The target is UPF0325 protein VFMJ11_2099 from Aliivibrio fischeri.

Target sequence: MYPHLVSLGISEPEKIERYSLRQEAHKDILKIYFSKQKGELFAKSVKFKYPRQVKNVLVDSGSHRYKETTEINRNLTLIIDELNKITRPEKETPTDVKKKILKDLRHLEKVVASKIEEIEKDLEKL

Starting antibody Fv, numbered sequentially along each chain: VH: QITLKESGPTLVKPTQTLTLTCTFSGFFLSVSYVDVSWIRQPPGKALEWLALILADDQKGNNPSLKSRLTVTKDTSKNQVVLTMTNMDPVDTATYYCARMDDDPSYDYWGQGTLVTVSS VL: DIQMTQSPSSLSTSVGDRVTITCRASQGEFDNVAWYQQKPGKAPKLLIYEADFLQSGVASRFSGSGSGTDFTFTISSLQPEDVATYFCQQATPTGVTFGQGTKLEIK

In silico complex, binder last:
């Protein structure tokens, strides 16, 4: 039923609870989280890294001008399509939404703190 | 400023029950959705996880010690409490509380409290 | 039982050298390894989370890598202030496990 996930070595795709996809330089990093069983404290997870594909894209048809760009790996696109079928969040509870918001806020806090430190180091050079 | 502080007795006799309290400042347990662990370190030895209480109040204990450990959360006092029964000299260690984020990793630790178990 | 086997147990090297410490998990599928620095008389300090992300406020000479069962912590150029004990940690369905520690010294 989910051939692309099975090809990654995931034998029970139905147990996938969520995934995250983030971009780092020219790679996409997919992390897949499995549902917890009763009594389990932390979810199992697996991580995959996909280099982006280089493609020339027309940016001005009048001048026939092209720009080199990168796009998501085709196999990763197929994997994401399968993941979206499994993890469709149409019926999220209020508690699930609250947890997601708080998690996003904690991530943002880390990003802001890192940027502030970078700016402070740059100011020391002046 | 986020801080954690362990408090409790520093000397305990064998067979007694140890009660340690972790008090949190700079955030509230009631709204922060964080996990809290107790971790110990015998002098010169590795860290050993003891117990945790998750943000949703689910609890976990080190299987080798679970009959001796109780962890509770008091959000009104902003505290987490560890109770460890039947103390023995081998339990002499520095005891830490630590906050676990959703990565999961321990981003904040208390300073630790040395508990000595001896007659 | 899930275990983290950390190696080496101790390491002595020179300022400016590259330092590599490894942890092996007894079971895979838990890429949530964290690395801590602990100086004598102090609590551990988080350096690396989720195997390869640098914690805020941590020097860029520290890095992590790995997946599955094999994880590596690296100091690209050892500094005098990096003398400490280093621990790996993993969270699993049954609890939290720490590596045995690596004592790092400058010769």
């Amino acid at each position: 039923m989910y051939p692309h996930l099975v090809s990654l070595g995931i034998s029970e795709p139905e147990k996938i609870e969520r995934y995250s996809l983030r971009q780092e330089a020219h790679k996409d990093i997919l992390k897949i989280y499995f549902s917890k069983q009763k009594g389990e404290l932390f979810a199992k997870s697996v991580k995959f890294k996909y280099p982006r594909q280089v493609k020339n894209v027309l940016v001005d048809s009048g001048s026939h001008r092209y720009k080199e760009t990168t796009e998501i790996n085709r196999n990763l696109t197929l994997i994401i399509d399968e993941l979206n079928k499994i993890t469709r969040p149409e019926k999220e509870t209020p508690t699930d939404v609250k947890k997601k918001i708080l998690k996003d806020l904690r991530h943002l806090e880390k990003v802001v703190a890192s940027k502030i430190e970078e700016i402070e180091k740059d100011l020391e050079k002046l | 400023q986020i801080t954690l502080k362990e408090s409790g007795p520093t000397l305990v006799k064998p067979t007694q029950t140890l009660t340690l309290t972790c008090t949190f400042s700079g955030f509230f347990l009631s709204v922060s959705y964080v996990d809290v662990s107790w971790i110990r370190q015998p002098p010169g030895k590795a860290l050993e996880w003891l117990a945790l209480i998750l943000a949703d109040d689910q609890k976990g204990n080190n299987p080798s010690l679970k009959s001796r450990l109780t962890v509770t959360k008091d959000t009104s006092k902003n505290q987490v409490v560890l109770t460890m029964t039947n103390m023995d000299p081998v339990d002499t260690a520095t005891y830490y509380c630590a906050r676990m984020d959703d990565d999961p990793s321990y981003d904040y630790w208390g300073q630790g409290t040395l508990v000595t178990v001896s007659s | 039982d899930i275990q983290m086997t950390q190696s080496p147990s101790s390491l002595s090297t020179s300022v400016g050298d590259r330092v590599t410490i490894t942890c092996r998990a007894s079971q895979g599928e838990f890429d949530n390894v964290a690395w801590y620095q602990q100086k004598p008389g102090k609590a551990p300090k988080l350096l690396i989370y989720e195997a390869d992300f640098l914690q805020s406020g941590v020097a860029s000479r520290f890095s992590g890598s790995g997946s599955g069962t094999d994880f590596t912590f690296t100091i690209s150029s050892l500094q005098p202030e990096d003398v400490a004990t280093y621990f790996c940690q993993q969270a699993t369905p049954t609890g939290v496990t720490f590596g045995q520690g690596t004592k790092l010294e400058i010769k």

All structures here, and all gains, losses and neutral effects, were computed rather than measured.

## Mutant 1: heavy-chain D101Y + light-chain D31N

Heavy-chain Asp101 formed a salt bridge with target Lys110, and light-chain Asp31 hydrogen-bonded to the backbone of target Lys47. Replacing both was predicted to be harmless, and the starting design was kept. Tyr101 found no steady partner, while Asn31 bonded to the target's Ser45 backbone. New contacts elsewhere may have offset the lost bridge.

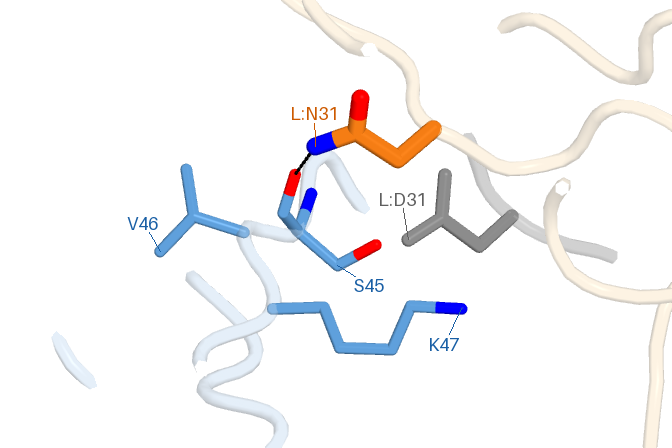
Light-chain D31N beside target Ser45, Val46 and Lys47, with the old side chain gray, the new one orange and the target blue. Dashes in these pictures mark polar contacts in a single prediction; some don't hold up in repeat predictions, and the text doesn't count them.

## Mutant 2: light-chain D52Q

Asp52 paired with target Lys47 and Lys49. Glutamine was predicted to impair binding. The mutant could not be placed confidently on the target, but losing a negative charge beside two lysines is a plausible cause.

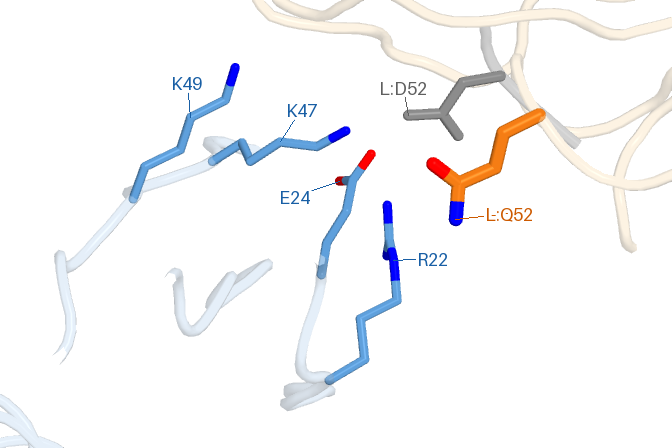
Light-chain D52Q with target Arg22, Glu24, Lys47 and Lys49.

## Mutant 3: light-chain F53D + P93W

Phe53 rested against target Arg22, while Pro93 touched target Glu40 and shared a backbone hydrogen bond with Leu41. The predicted effect was positive, and both replacements were carried forward. Asp53 bridged to target Arg22, Lys47 and Lys49, which probably outweighed repulsion from nearby Glu24. Trp93 preserved proline's contacts. Neither replacement was tested alone.

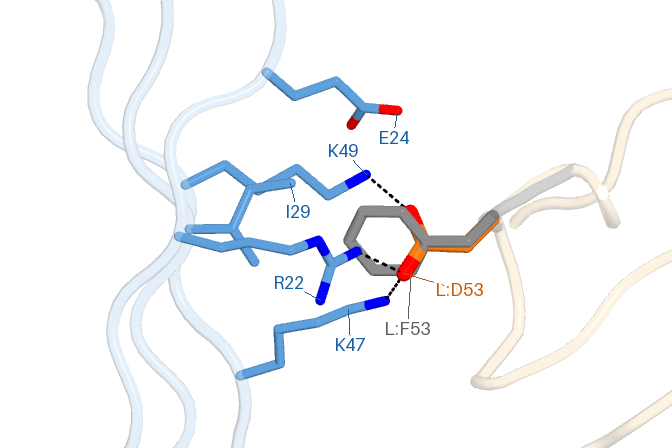
Light-chain F53D among target Arg22, Glu24, Lys47 and Lys49.

## Mutant 4: light-chain F30W

Phe30 lay against target Lys44. Tryptophan was expected to hurt, though with some doubt. The larger ring also reached target Phe42 and Ala43, so its contacts offered no clear explanation.

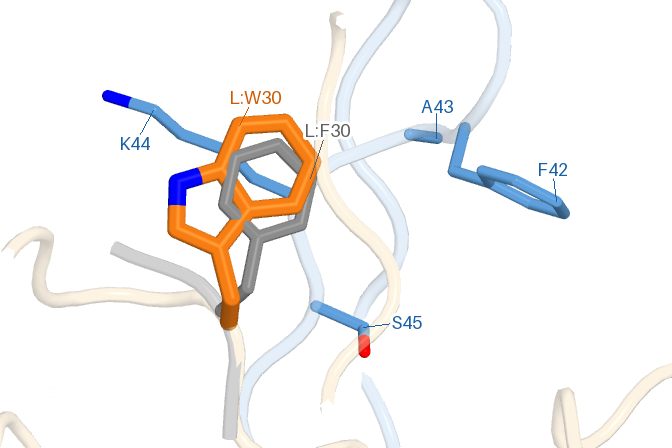
Light-chain F30W near target Phe42, Ala43 and Lys44.

## Mutant 5: light-chain E29D + E50Y

Glu29 grazed target Lys44, and Glu50 formed salt bridges with target Lys31 and Lys47. This mutant was predicted to improve binding and became the best design so far. Asp29 remained peripheral. Tyr50 packed against both lysines and hydrogen-bonded to target Ser45, while heavy-chain Asp103 gained a bridge to Lys31. The pair may thus have added packing while leaving that lysine an acidic partner.

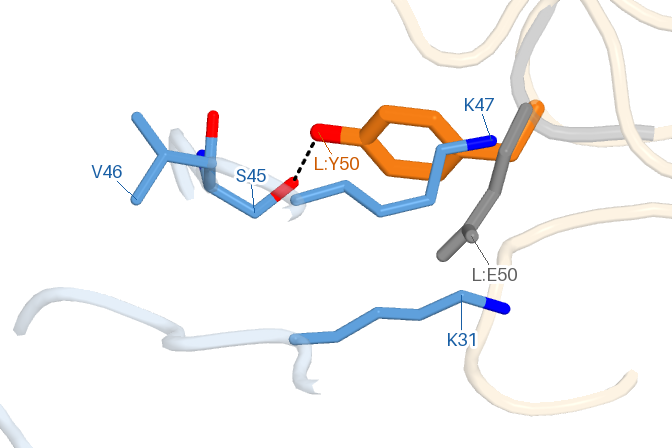
Light-chain E50Y with target Lys31, Ser45 and Lys47.

## Mutant 6: light-chain Y50E + D53F

Tyr50 engaged target Lys31, Ser45 and Lys47, and Asp53 paired with target Arg22 and Lys47. Restoring the starting residues was predicted to be harmful. Glu50 bridged to Arg22 and Lys31, and Phe53 packed against a largely charged patch. These contacts apparently did not make up for the Ser45 bonds and Asp53's charge.

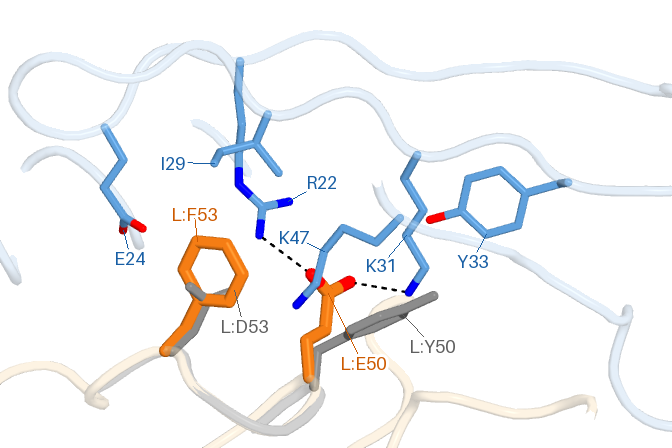
Light-chain Y50E + D53F near target Arg22, Glu24, Ile29, Lys31 and Lys47.

## Mutant 7: heavy-chain D102E

Asp102 bridged to target Arg18, and its backbone bonded to target Tyr33. The longer acid was expected to help slightly and was carried forward. Glu102 kept both interactions, leaving the small gain without an obvious cause.

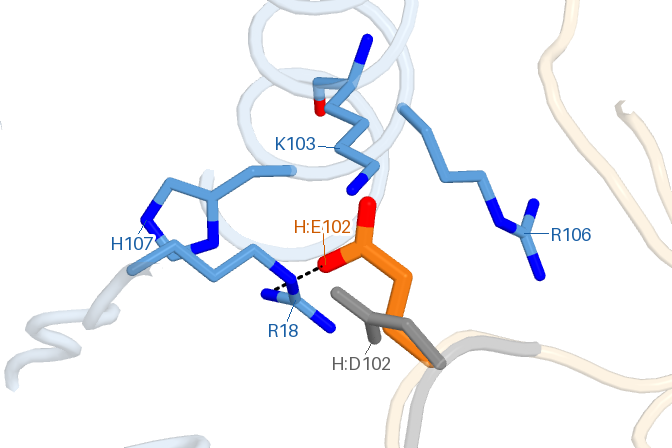
Heavy-chain D102E with target Arg18, Lys103, Arg106 and His107.

## Mutant 8: heavy-chain D103Y + light-chain D53S

Heavy-chain Asp103 paired with target Lys31 and Lys110, and light-chain Asp53 with target Arg22, Lys31, Lys47 and Lys49. The predicted effect was strongly negative. Tyr103 made no lasting contact, Ser53 only brushed Arg22, and the antibody shifted. Removing both acids from so basic a surface was the likely cause, though their shares could not be separated.

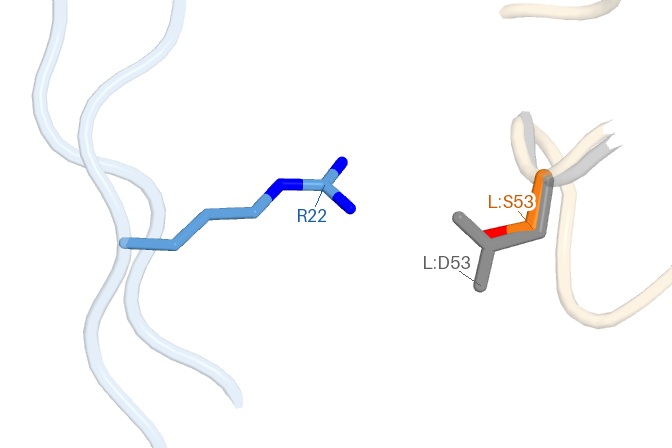
Light-chain D53S beside target Arg22.

## Mutant 9: heavy-chain Y33G + Q58E

Heavy-chain Tyr33 lay on the target helix at Lys99, Leu102 and Lys103. Gln58 bonded to the backbone of target Gly39 and Glu40 and touched Leu41. Together the replacements were predicted to impair binding. Gly33 lost the helix contacts, and Glu58 merely skimmed target Lys36 and Glu40. Lost hydrogen bonds, repulsion from Glu40 or glycine's flexibility could have contributed.

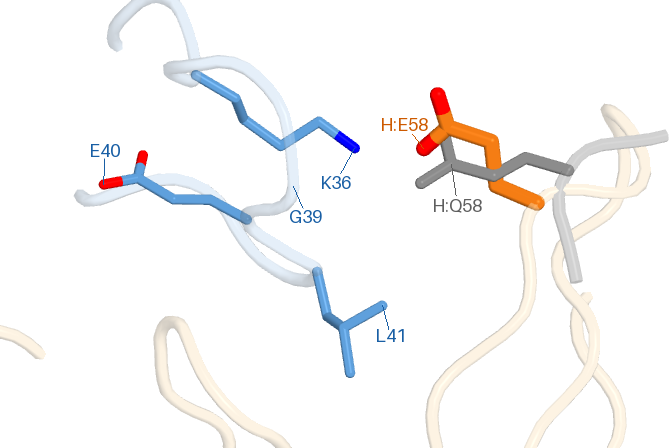
Heavy-chain Q58E near target Lys36, Gly39, Glu40 and Leu41.

## Mutant 10: heavy-chain D35S + E102D

Asp35 scarcely reached target Phe42, while Glu102 engaged target Arg18 and Tyr33. The predicted effect was neutral, and the pair was not adopted. Ser35 had no steady contact. Asp102 added a bridge to target Lys103, perhaps balancing bridges lost at target Lys110.

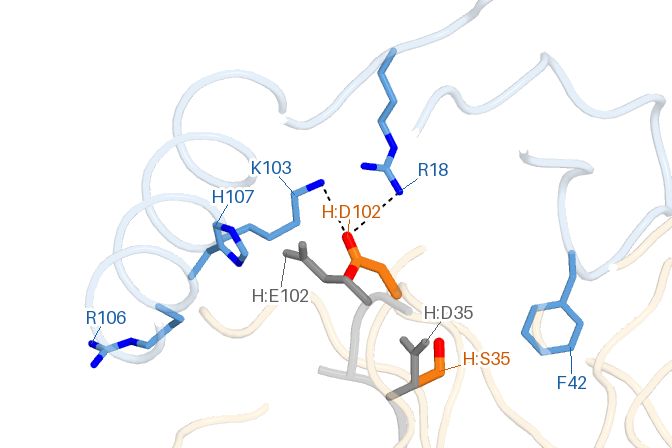
Heavy-chain D35S + E102D with target Arg18, Phe42 and Lys103.

## Mutant 11: heavy-chain Y33A

Heavy-chain Tyr33 covered target Lys99, Leu102 and Lys103. Trimming it to alanine was predicted to be harmless, leaving the best design so far unchanged. Ala33 lost that packing, but heavy-chain Phe28 gained contacts with target Val111, Ser114 and Lys115. Loss of the ring alone therefore seemed unlikely to explain mutant 9.

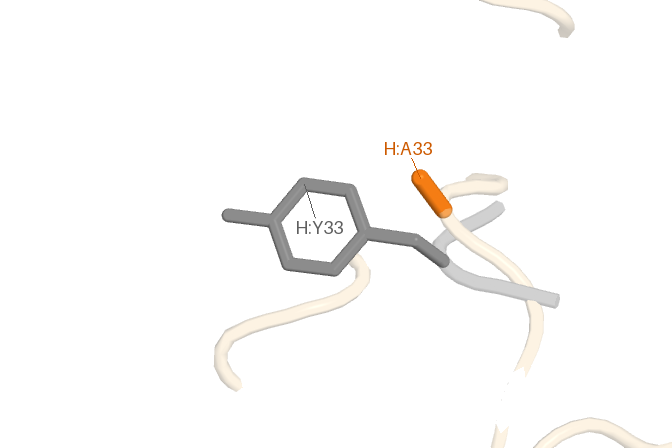
Heavy-chain Y33A, with no target residue near enough to draw.

## Mutant 12: light-chain Y50D

Tyr50 packed against target Lys31 and Lys47 and bonded to Ser45 and Val46. Aspartate was expected to make little difference and was not retained. It bridged to both lysines, suggesting that a short acid could stand in for tyrosine's hydrogen bonds.

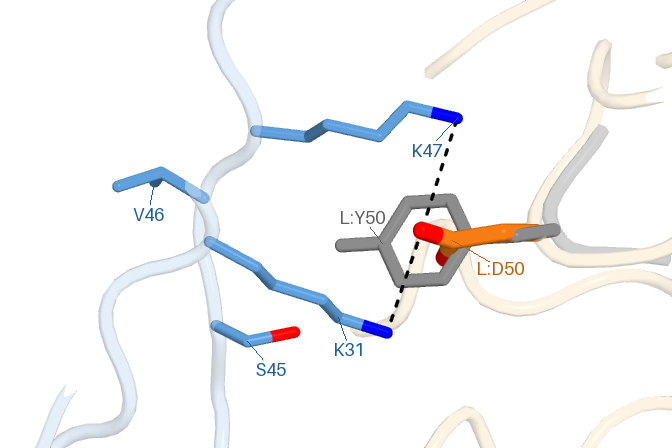
Light-chain Y50D beside target Lys31, Ser45, Val46 and Lys47.

## Mutant 13: heavy-chain E102D + light-chain W93G

Heavy-chain Glu102 engaged target Arg18 and Tyr33, and light-chain Trp93 leaned on target Glu40 and Lys44. The pair was predicted to be slightly harmful. Asp102 held Arg18 but lost Tyr33, and Gly93 kept only the backbone bond to target Leu41. That bond needs no side chain, which may have limited the cost.

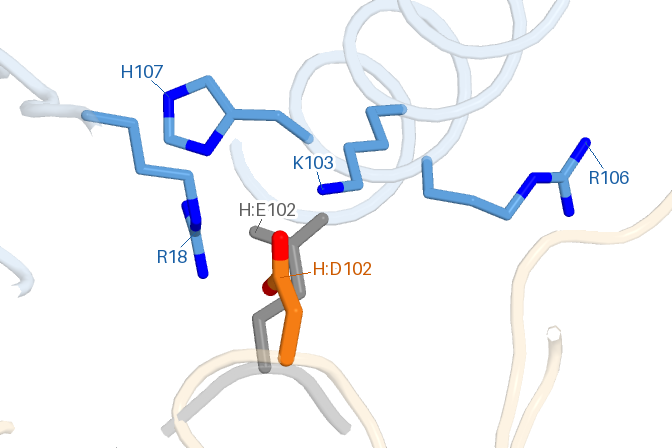
Heavy-chain E102D with target Arg18, Lys103, Arg106 and His107.

## Mutant 14: light-chain Y50E + T92W

Tyr50 contacted target Lys31 and the strand from Ser45 to Lys47, while Thr92 lightly touched target Leu41 and Phe42. These replacements were expected to hurt. Glu50 traded the Ser45 and Val46 bonds for lysine bridges, Trp92 hardly met Phe42, and the antibody moved. Either replacement could have disturbed the fit.

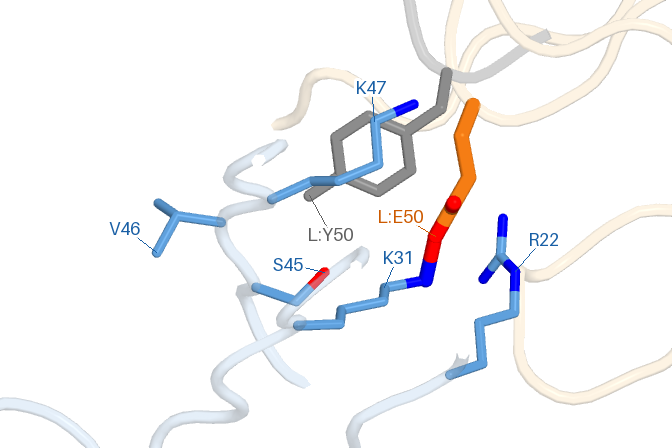
Light-chain Y50E near target Arg22, Lys31, Ser45 and Lys47.

## Mutant 15: heavy-chain E102D + light-chain Y50E

Heavy-chain Glu102 held target Arg18 and Tyr33, and light-chain Tyr50 lay along target Ser45 to Lys47. This mutant was predicted to impair binding greatly. Asp102 turned to target Lys103 and Arg106. Glu50 bridged to target Arg22, Lys31 and Lys47, while heavy-chain Asp103 lost Lys31. Since position 102 alone had mattered only slightly, Glu50 or the combination was probably responsible. Aspartate had been tolerated at 50, pointing to side-chain length more than charge.

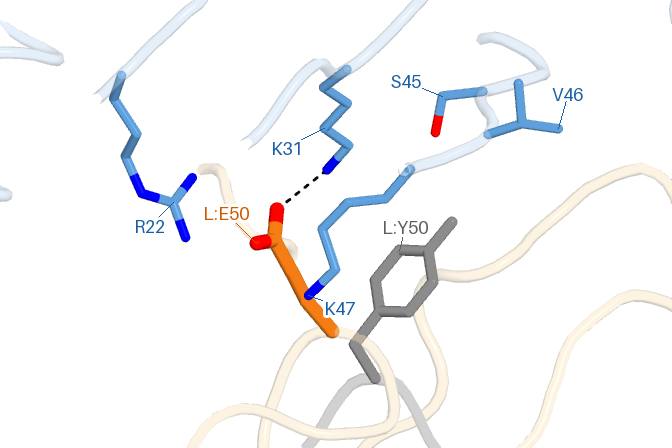
Light-chain Y50E with target Arg22, Lys31, Ser45, Val46 and Lys47.

## Mutant 16: heavy-chain D35S

Asp35 made only glancing contact with target Phe42. Serine was predicted to leave binding about the same and was not kept. It had no stable target partner, consistent with a minor role for this position.

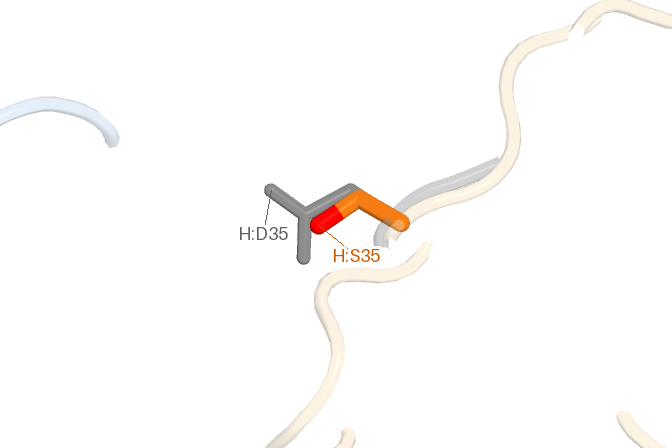
Heavy-chain D35S, with no target residue close enough to show.

## What the predictions favor

Mutant 7 was the overall best, carrying heavy-chain D102E and light-chain E29D + E50Y + F53D + P93W. It was predicted to improve binding greatly over the start, with moderate confidence in its modelled interface.

Final sequences: VH: QITLKESGPTLVKPTQTLTLTCTFSGFFLSVSYVDVSWIRQPPGKALEWLALILADDQKGNNPSLKSRLTVTKDTSKNQVVLTMTNMDPVDTATYYCARMDEDPSYDYWGQGTLVTVSS VL: DIQMTQSPSSLSTSVGDRVTITCRASQGDFDNVAWYQQKPGKAPKLLIYYADDLQSGVASRFSGSGSGTDFTFTISSLQPEDVATYFCQQATWTGVTFGQGTKLEIK

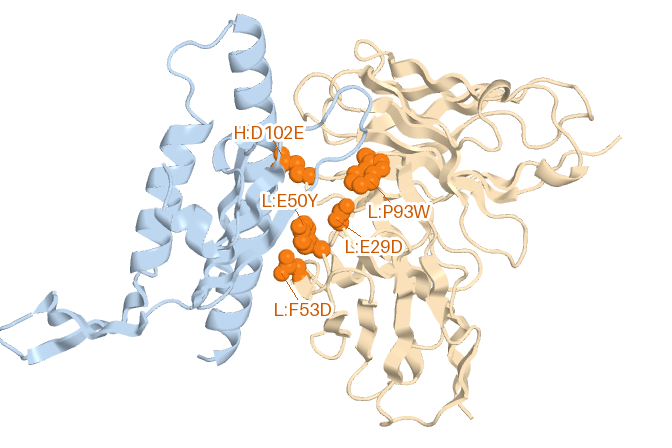
The final complex, with the target pale blue, the antibody pale orange and side chains differing from the start as orange spheres.

The predictions favor acids facing the target's lysines and arginines: aspartates at light-chain 52 and 53 for the patch of Arg22, Lys31, Lys47 and Lys49, aspartate at heavy-chain 103 for Lys31 and Lys110, and, narrowly, glutamate at heavy-chain 102 for Arg18. At light-chain 50 they favor tyrosine bonded to the target strand, with aspartate comparable.

In the final model, heavy-chain Leu52, Leu54, Met100 and Pro104 and light-chain Ala91 and Val96 supplied nonpolar packing around target Leu41 and Phe42, though none was varied. Heavy-chain Gln58 and light-chain Trp93 held the same loop.

The predictions argue against neutralizing light-chain Asp52 and, less surely, against enlarging light-chain Phe30. From paired replacements, they also disfavor glutamate at light-chain 50, heavy-chain Y33G + Q58E, and especially removing heavy-chain Asp103 and light-chain Asp53 together.